# Designing a Helical Binder Around an Exposed Tyrosine

The most distinctive residue of this site is a tyrosine on a surface helix of the target, pyridoxamine 5'-phosphate oxidase from Cytophagales. Acidic and small polar residues share its helix, so the site offers a greasy ring, negative charge and hydrogen-bonding groups close together. The binder is a 63-residue protein that meets this surface with two helices. All structures and outcomes here come from a structure prediction model; no assay has measured any of them.

Target sequence: MLRDLSPEVTDYILSNQFFGRIGCAANGQVLVLPVTYLYDGQAIYGQTREGAKTQLLRQNPAVCFEVDELCSPTCWRSVVVQGLYEELDGDDRLYAEQRLGPGRIAPYEAALADDAGSEHRKPLVVYRIRILSKTGRSEMKGDTNCLVSSPNQFGQSPAI

Starting binder sequence: NHRERRLEELMRRYQELYEEFQEFLEEFERKDRNGEEISEEMRQEFRSYNSQLRSLREQMRAL

Folding the sequences together gives this model.
């Protein structure tokens, strides 16, 4: 059964996941890229290297963010966020860095860094997505247990 | 050492709260599936669990 999720469950999914997708667009170019993130109950925070994503978001801060829990094509929950990208400095940056952890970026971004002109390597960009709206959807084909939370949610612990 | 002991304590608290929340979540989702009304008090309780779990995760990340 396809359903809209309650605000509470929508908020919980954002809180409980680490890895999502950021969609951005400017000047006829569109990118969708995987990112790690932290949701603090109010905003989505991330760190990234400068590149195509930050170039597009600096021109157009409108962003779509998506995260999900997938079990099968008929057993899943998904949250879509419409928001505004902001690069952080000062106290806002310190707040975000403390929660994100120093240098915590998606592993694939770390692997690409050496080919991106390391001579002019800059500090990571720390950013926030200010949430304008969030909506949750799910499909649960008769069997409601395939998305039941389990101890593997401890994969969000500091041990990772 | 102190850091490892603190982390173990936080992990124990997280597991206990997580288990309480899973029992609560089963009832919350059962009412929602069956079209039963969910009270504002119950919605506030949901948000409280979620907030507490977030806080514990942040404390563990800070170690």
């Amino acid at each position: 059964m396809l359903r809209d999720l309650s605000p509470e469950v929508t908020d919980y999914i954002l809180s409980n996941q680490f890895f999502g997708r950021i969609g951005c667009a400017a000047n006829g170019q569109v990118l969708v890229l995987p990112v790690t993130y932290l949701y603090d109950g109010q905003a989505i925070y991330g760190q990234t290297r400068e590149g195509a994503k930050t170039q597009l978001l600096r021109q157009n801060p409108a962003v779509c963010f998506e995260v999900d829990e997938l079990c099968s094509p008929t057993c899943w929950r998904s949250v879509v966020v419409q928001g505004l990208y902001e690069e952080l400095d000062g106290d806002d940056r310190l707040y975000a860095e403390q929660r994100l952890g120093p240098g915590r970026i998606a592993p694939y971004e770390a692997a690409l860094a050496d080919d991106a002109g390391s001579e002019h390597r800059k500090p990571l960009v720390v950013y926030r997505i200010r949430i304008l709206s969030k909506t949750g959807r799910s499909e649960m084909k008769g069997d409601t247990n395939c998305l039941v939370s389990s101890p593997n949610q401890f994969g969000q612990s500091p041990a990772i | 050492n102190h850091r490892e002991r603190r982390l173990e304590e936080l992990m124990r608290r997280y597991q206990e709260l997580y288990e309480e929340f899973q029992e609560f979540l089963e009832e919350f989702e059962r009412k929602d599936r069956n079209g039963e009304e969910i009270s504002e008090e119950m919605r506030q309780e949901f948000r409280s669990y979620n907030s507490q779990l977030r806080s514990l995760r942040e404390q563990m990340r800070a170690l």

The tyrosine is Tyr12 of the target, and its helix also carries Glu8, Val9, Asp11 and Ser15. Each candidate below changes the binder only, and each is compared with the best design so far.

## From Arg3 to the Tyr12 Helix

The first candidate carries D32L and R33W, neighboring mutations on the binder's first helix. Scored against the starting design, the pair gets a clear verdict: a large predicted loss. In the starting design, Asp32 forms a salt bridge with target Arg3, while Arg33 lies against Arg3 and Thr144. With both replaced, the model settles on no reliable pose. A likely factor is that leucine cannot pair with the charge of Arg3, though the two mutations are not separated. The starting design remains the reference.

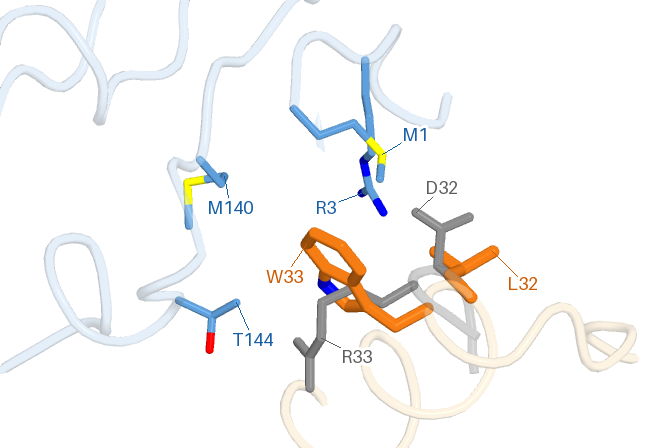
D32L and R33W laid onto the earlier design's pose, with old side chains gray, new ones orange, and target residues Arg3, Met140 and Thr144 blue. Here and below, any dashes link polar atoms that lie close in one sampled model; the description keeps to bonds found in a majority of the models.

The next candidate combines Q22Y on the first helix with F46Y on the second. This variant is likely to bind the target far less avidly than the best design so far. Gln22 only grazes Tyr12, but Phe46 is buried against Glu8, Val9 and Tyr12. The variant gives no dependable pose, so its new contacts are unknown. One possible reason is that tyrosine brings a polar hydroxyl into a greasy contact. The starting design stands.

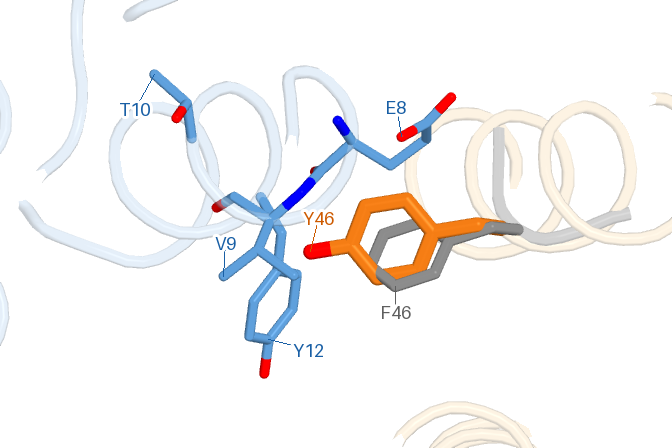
F46Y laid onto the earlier design's pose, near target residues Glu8, Val9 and Tyr12.

R33Q and N50L come next, one on each helix. The complex is likely no different in strength from the one formed by the best design so far. Gln33 still touches Arg3 but leaves Thr144. Leu50 keeps Asn50's contact with Tyr12 and gives up its hydrogen bonds to Asp11 and Ser15. Elsewhere, Leu25 gains contact with Tyr12, while Arg57 loses a hydrogen bond to the backbone of Ser15. These gains and losses may roughly cancel. The mutations are not kept.

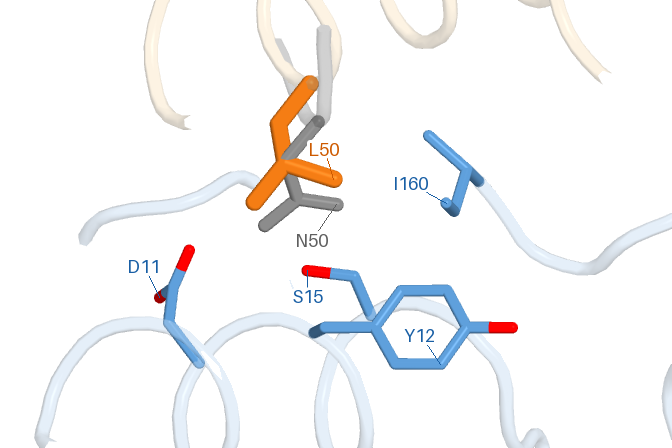
N50L beside target residues Asp11, Tyr12 and Ser15.

Another candidate joins Y18F, on the first helix, to F46Y. If tested, it should come out far behind the best design so far. Tyr18 hydrogen-bonds to the backbone of target Ser150 and rests against that residue; Phe46 fills the same greasy contact as before. Again the model finds no trustworthy pose. Y18F removes a hydroxyl and F46Y adds one, and this candidate alone cannot say which matters more. The reference is unchanged.

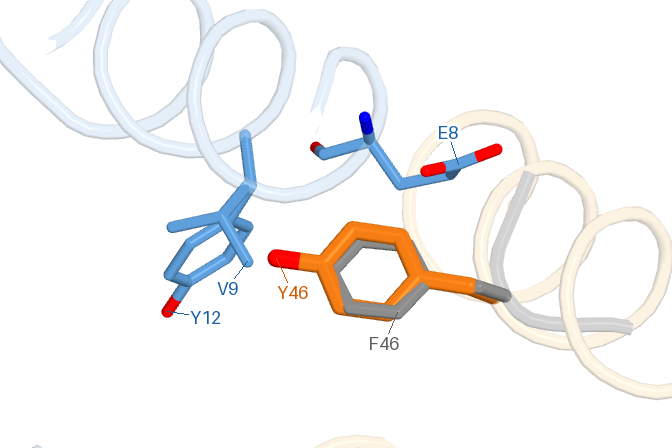
F46Y laid onto the earlier design's pose, near target residues Glu8, Val9 and Tyr12.

Y18F returns, now with L7M near the start of the first helix. On this prediction, the pair would make binding no different. Phe18 loses the hydrogen bond to Ser150 but spreads over Ser149, Ser150 and Pro151, and Tyr14 also reaches Pro151. Leu7 merely brushes Pro158, and Met7 has no lasting contact. The wider nonpolar contact plausibly offsets the lost hydrogen bond. The pair is set aside, and the starting design is still the reference.

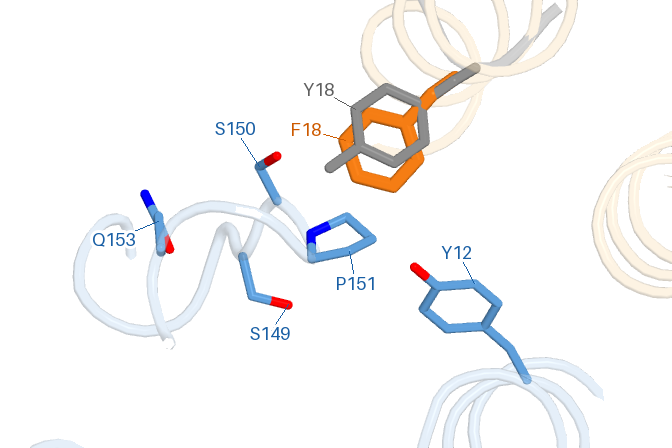
Y18F beside target residues Ser149, Ser150 and Pro151.

L25K and E26Q are adjacent mutations on the first helix. Scored together, they receive a favorable verdict: a plain predicted gain. Neither original residue holds a lasting contact with the target. Lys25 now lies along Tyr12, while Gln26 still touches nothing steadily. The whole pose shifts, and Asp32 gains hydrogen bonds to both the side chain and the backbone of Ser6. The added contacts fit the gain, but they do not divide the credit between the two mutations. Both are carried forward in the new best design.

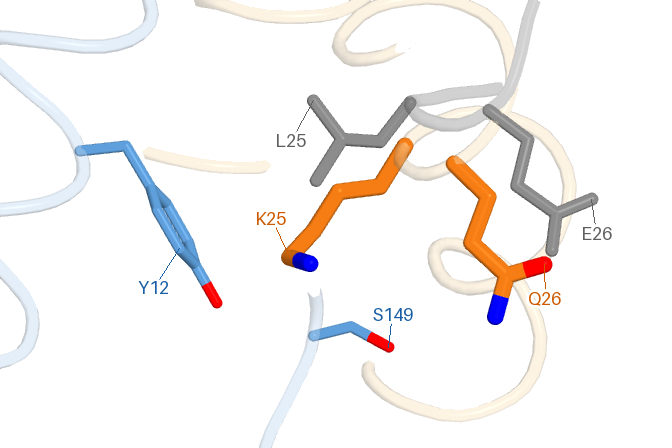
L25K and E26Q, with target residues Tyr12 and Ser149.

## The Leu38 and Arg99 Edge

R61S is a single mutation near the end of the second helix. The variant is likely to bind the target more avidly than the best design so far. Arg61 lies against Leu38 but also sits close to Arg104, another positive charge. Ser61 instead hydrogen-bonds to Arg104. Relief of the repulsion between like charges is a reasonable explanation, and here no second mutation clouds it. R61S joins the best design.

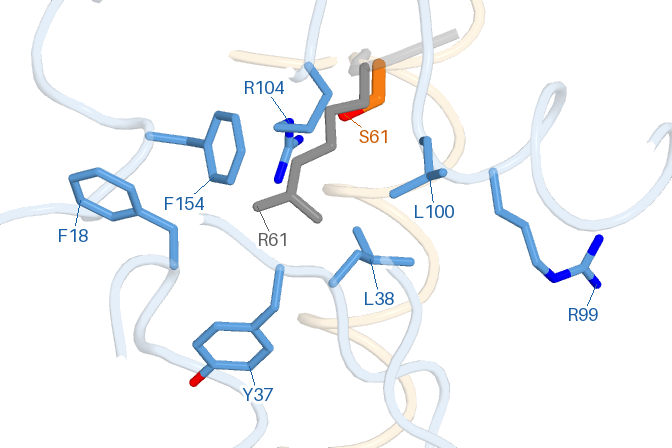
R61S beside target residues Leu38, Arg99 and Arg104.

The next candidate pairs Y18F with E58L, a mutation on the second helix. The complex is likely tighter than with the best design so far. Since the pose shifted, Tyr18 has only grazed Tyr12; Phe18 now rests on Pro151. Glu58 has only slight contact with Leu38, Tyr39, Asp40 and Arg99, whereas Leu58 settles against Leu38 and Asp40. Ser61 also gains contact with Arg99. Greater nonpolar contact at both positions may contribute, in shares that remain unknown. Both mutations are carried forward.

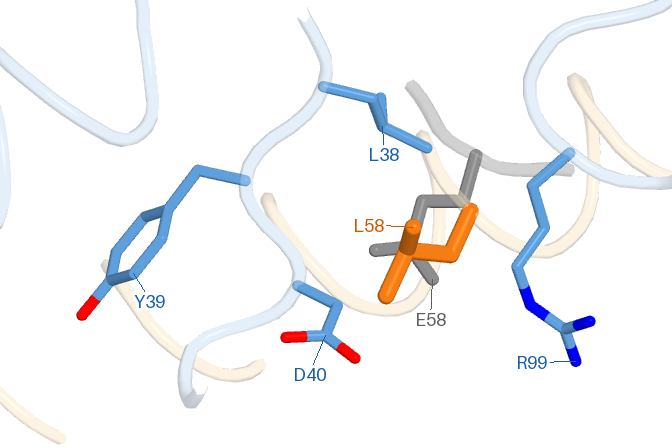
E58L beside target residues Leu38, Tyr39, Asp40 and Arg99.

## The Acidic Face of the Helix

F28Q and N34Q both alter the first helix. If tested, this candidate should come out far behind the best design so far. Phe28 covers Glu8 and Val9, while Asn34 does little more than graze Arg3. No convincing pose emerges from the model. The loss of a large nonpolar ring beside Val9 is the likelier cause, although N34Q was not tried alone. Neither mutation is kept.

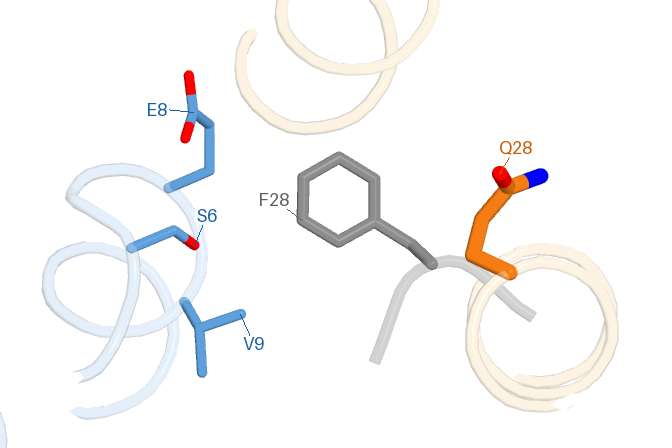
F28Q laid onto the earlier design's pose, near target residues Ser6, Glu8 and Val9.

R54Y and R57Q change two arginines on the second helix. On this prediction, they would make binding much weaker. Arg54 forms a salt bridge with Asp11, hydrogen-bonds to Ser15 and lies against Tyr39, Asp40 and Gly41. Arg57 hydrogen-bonds to the backbone of Ser15. The variant has no pose the model trusts. Both mutations remove positive charge, and tyrosine cannot replace the salt bridge to Asp11. The best design stays as it was.

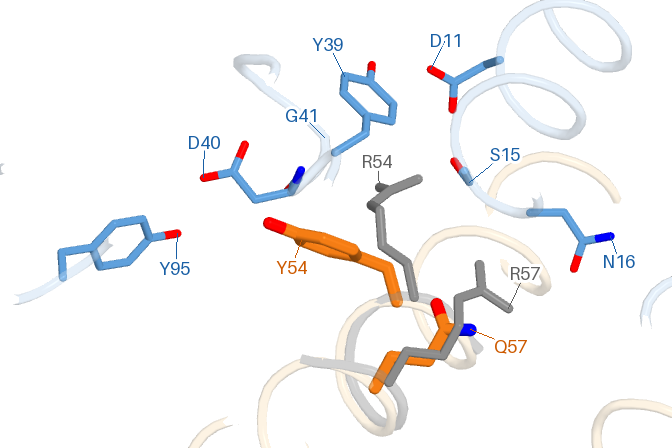
R54Y and R57Q laid onto the earlier design's pose, near target residues Asp11, Ser15, Tyr39 and Asp40.

F28Y and L58Y place a tyrosine on each helix. Scored as a pair, they draw an unfavorable verdict: a large predicted loss. This time there are contacts to read. Tyr28 hydrogen-bonds to Ser6 and Glu8 and still touches Val9, but Tyr58 leaves Leu38 and Asp40 for Arg99. The pose shifts: Asn50 and Arg54 gain contacts with Ser15, while Asp32 loses its side-chain hydrogen bond to Ser6 and Arg54 leaves Tyr39. The new hydrogen bonds evidently do not compensate, and the contacts do not fully explain so large a drop. The candidate is dropped.

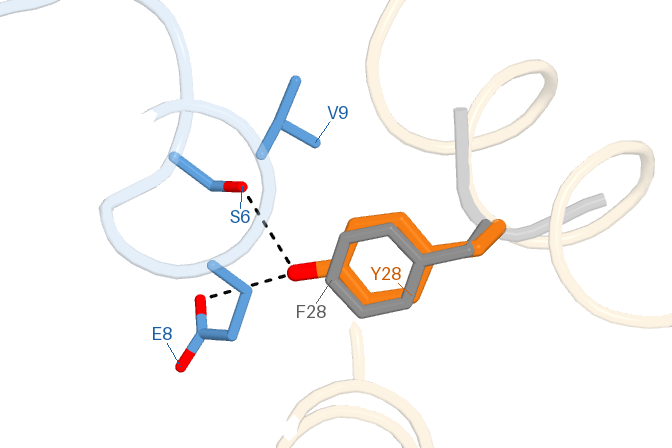
F28Y in its new pose, with the old binder laid onto it, beside target residues Ser6, Glu8 and Val9.

## The Outer Loop and the Ser15 Turn

Y14H is a lone mutation on the first helix. The variant is likely to bind the target about as well as the best design so far. Tyr14 just reaches Asn16, while His14 hydrogen-bonds to Asn152. One polar contact at this position seems to add little. The mutation is not carried forward.

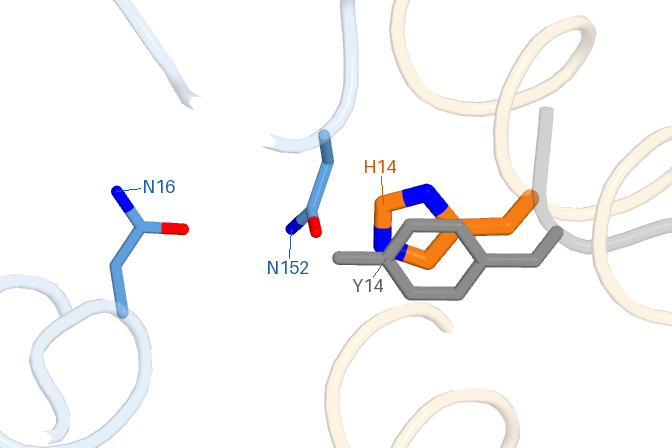
Y14H beside target residues Asn16 and Asn152.

F46H and R47M are neighbors on the second helix. The complex is likely far looser than with the best design so far. Phe46 covers Glu8, Val9 and Tyr12, and Arg47 forms a salt bridge with Glu8. The model offers no pose to rely on. Methionine cannot supply the charge that pairs with Glu8, and histidine is more polar than phenylalanine; either change could do harm. The best design keeps both original residues.

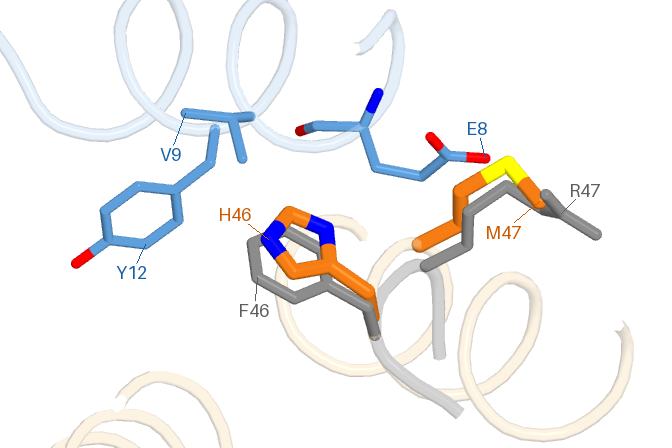
F46H and R47M laid onto the earlier design's pose, near target residues Glu8, Val9 and Tyr12.

Q22K and R57K introduce a lysine on each helix. If tested, this candidate should come out ahead of the best design so far. Position 22 has no lasting contact before or after. Arg57 hydrogen-bonds to the backbone of Ser15; Lys57 does the same and also reaches the backbone of Gln17. That extra hydrogen bond may help, though Q22K could contribute in ways the contacts do not show. Both lysines enter the new best design.

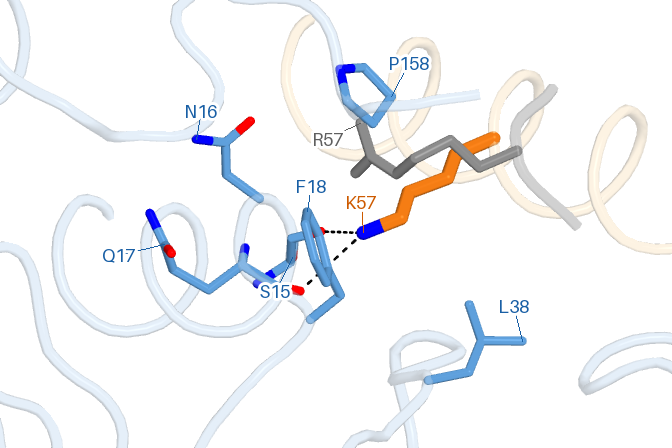
R57K beside target residues Ser15, Asn16 and Gln17.

Y14R and E29N both lie on the first helix. On this prediction, they would make binding weaker. Arg14 grazes Asn16 just as Tyr14 does. Glu29 forms a salt bridge with Arg77, which Asn29 reduces to a hydrogen bond. Lys25 gains a hydrogen bond to Tyr12 and moves out of the neighborhood of Arg77. The lost charge pairing is the probable reason for the decline, but the pair is not separated. The best design is unchanged.

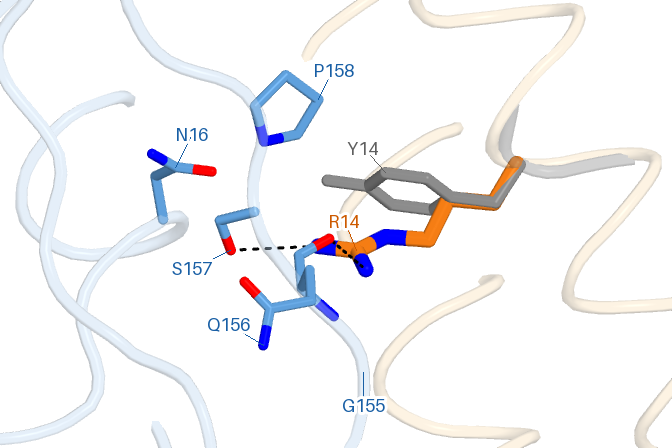
Y14R beside target residues Asn16, Gly155 and Gln156.

K57V and S61Y both fall near the end of the second helix. Scored together, they bring an adverse verdict: a large predicted loss. Lys57 holds the backbones of Ser15 and Gln17, and Ser61 lies against Arg99. The model reaches no firm pose for the variant. Valine's side chain cannot form hydrogen bonds, which may explain part of the loss; the effect of the bulkier Tyr61 cannot be judged separately. Neither mutation is kept.

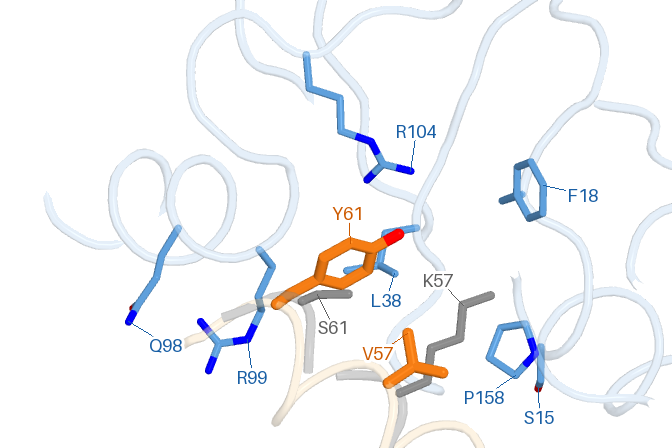
K57V and S61Y laid onto the earlier design's pose, near target residues Ser15, Leu38, Arg99 and Arg104.

The overall best is therefore the candidate that added Q22K and R57K. It also carries L25K, E26Q, R61S, Y18F and E58L, and its predicted binding is far better than that of the starting design.

Final binder sequence: NHRERRLEELMRRYQELFEEFKEFKQEFERKDRNGEEISEEMRQEFRSYNSQLRSLKLQMSAL

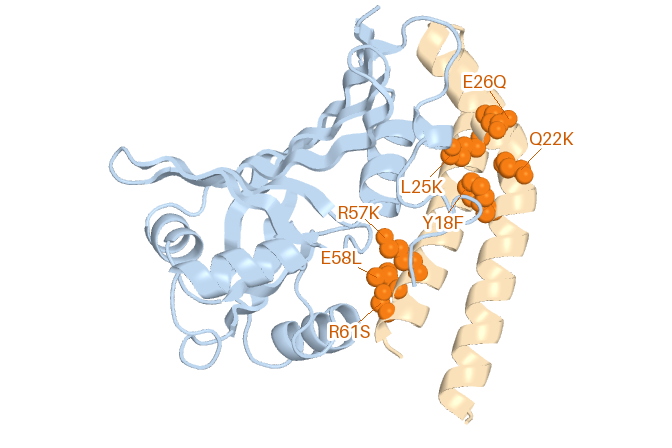
The whole final complex, with the target pale blue, the binder pale orange, and side chains that differ from the start shown as orange spheres.

## What This Target Wants from a Binder

The predictions favor an aromatic, nonpolar core against the target's Tyr12 helix. Phe46 and Phe28 supply it, and every candidate that replaces either with a more polar residue fares much worse, though always alongside a second mutation.

Around that core, the predictions favor charges that complement the target. Arg43 and Arg47 face Glu8, Arg54 faces Asp11, and Glu29 faces Arg77. Candidates that disturb the last three positions lose ground, again in pairs; position 43 is never varied. Asp32 near Arg3 and Ser6 also looks worth keeping, on similarly shared evidence.

Position 57 appears to need a side chain that is long, positive and able to hydrogen-bond to the Ser15 turn. Lysine appears in a better candidate, glutamine and valine in much worse ones. At position 58, leucine against Leu38 accompanies a gain, and tyrosine a loss. At position 61, the evidence is cleanest: small, polar serine is predicted to beat arginine, which sits too near Arg104.

Other positions look more forgiving. Position 14 accepts histidine without a predicted change, and position 50 accepts leucine when paired with R33Q. What the predictions advise against is polar replacement of the buried phenylalanines, loss of charges that pair with the target, and positive charge placed beside the target's own arginines without a compensating contact.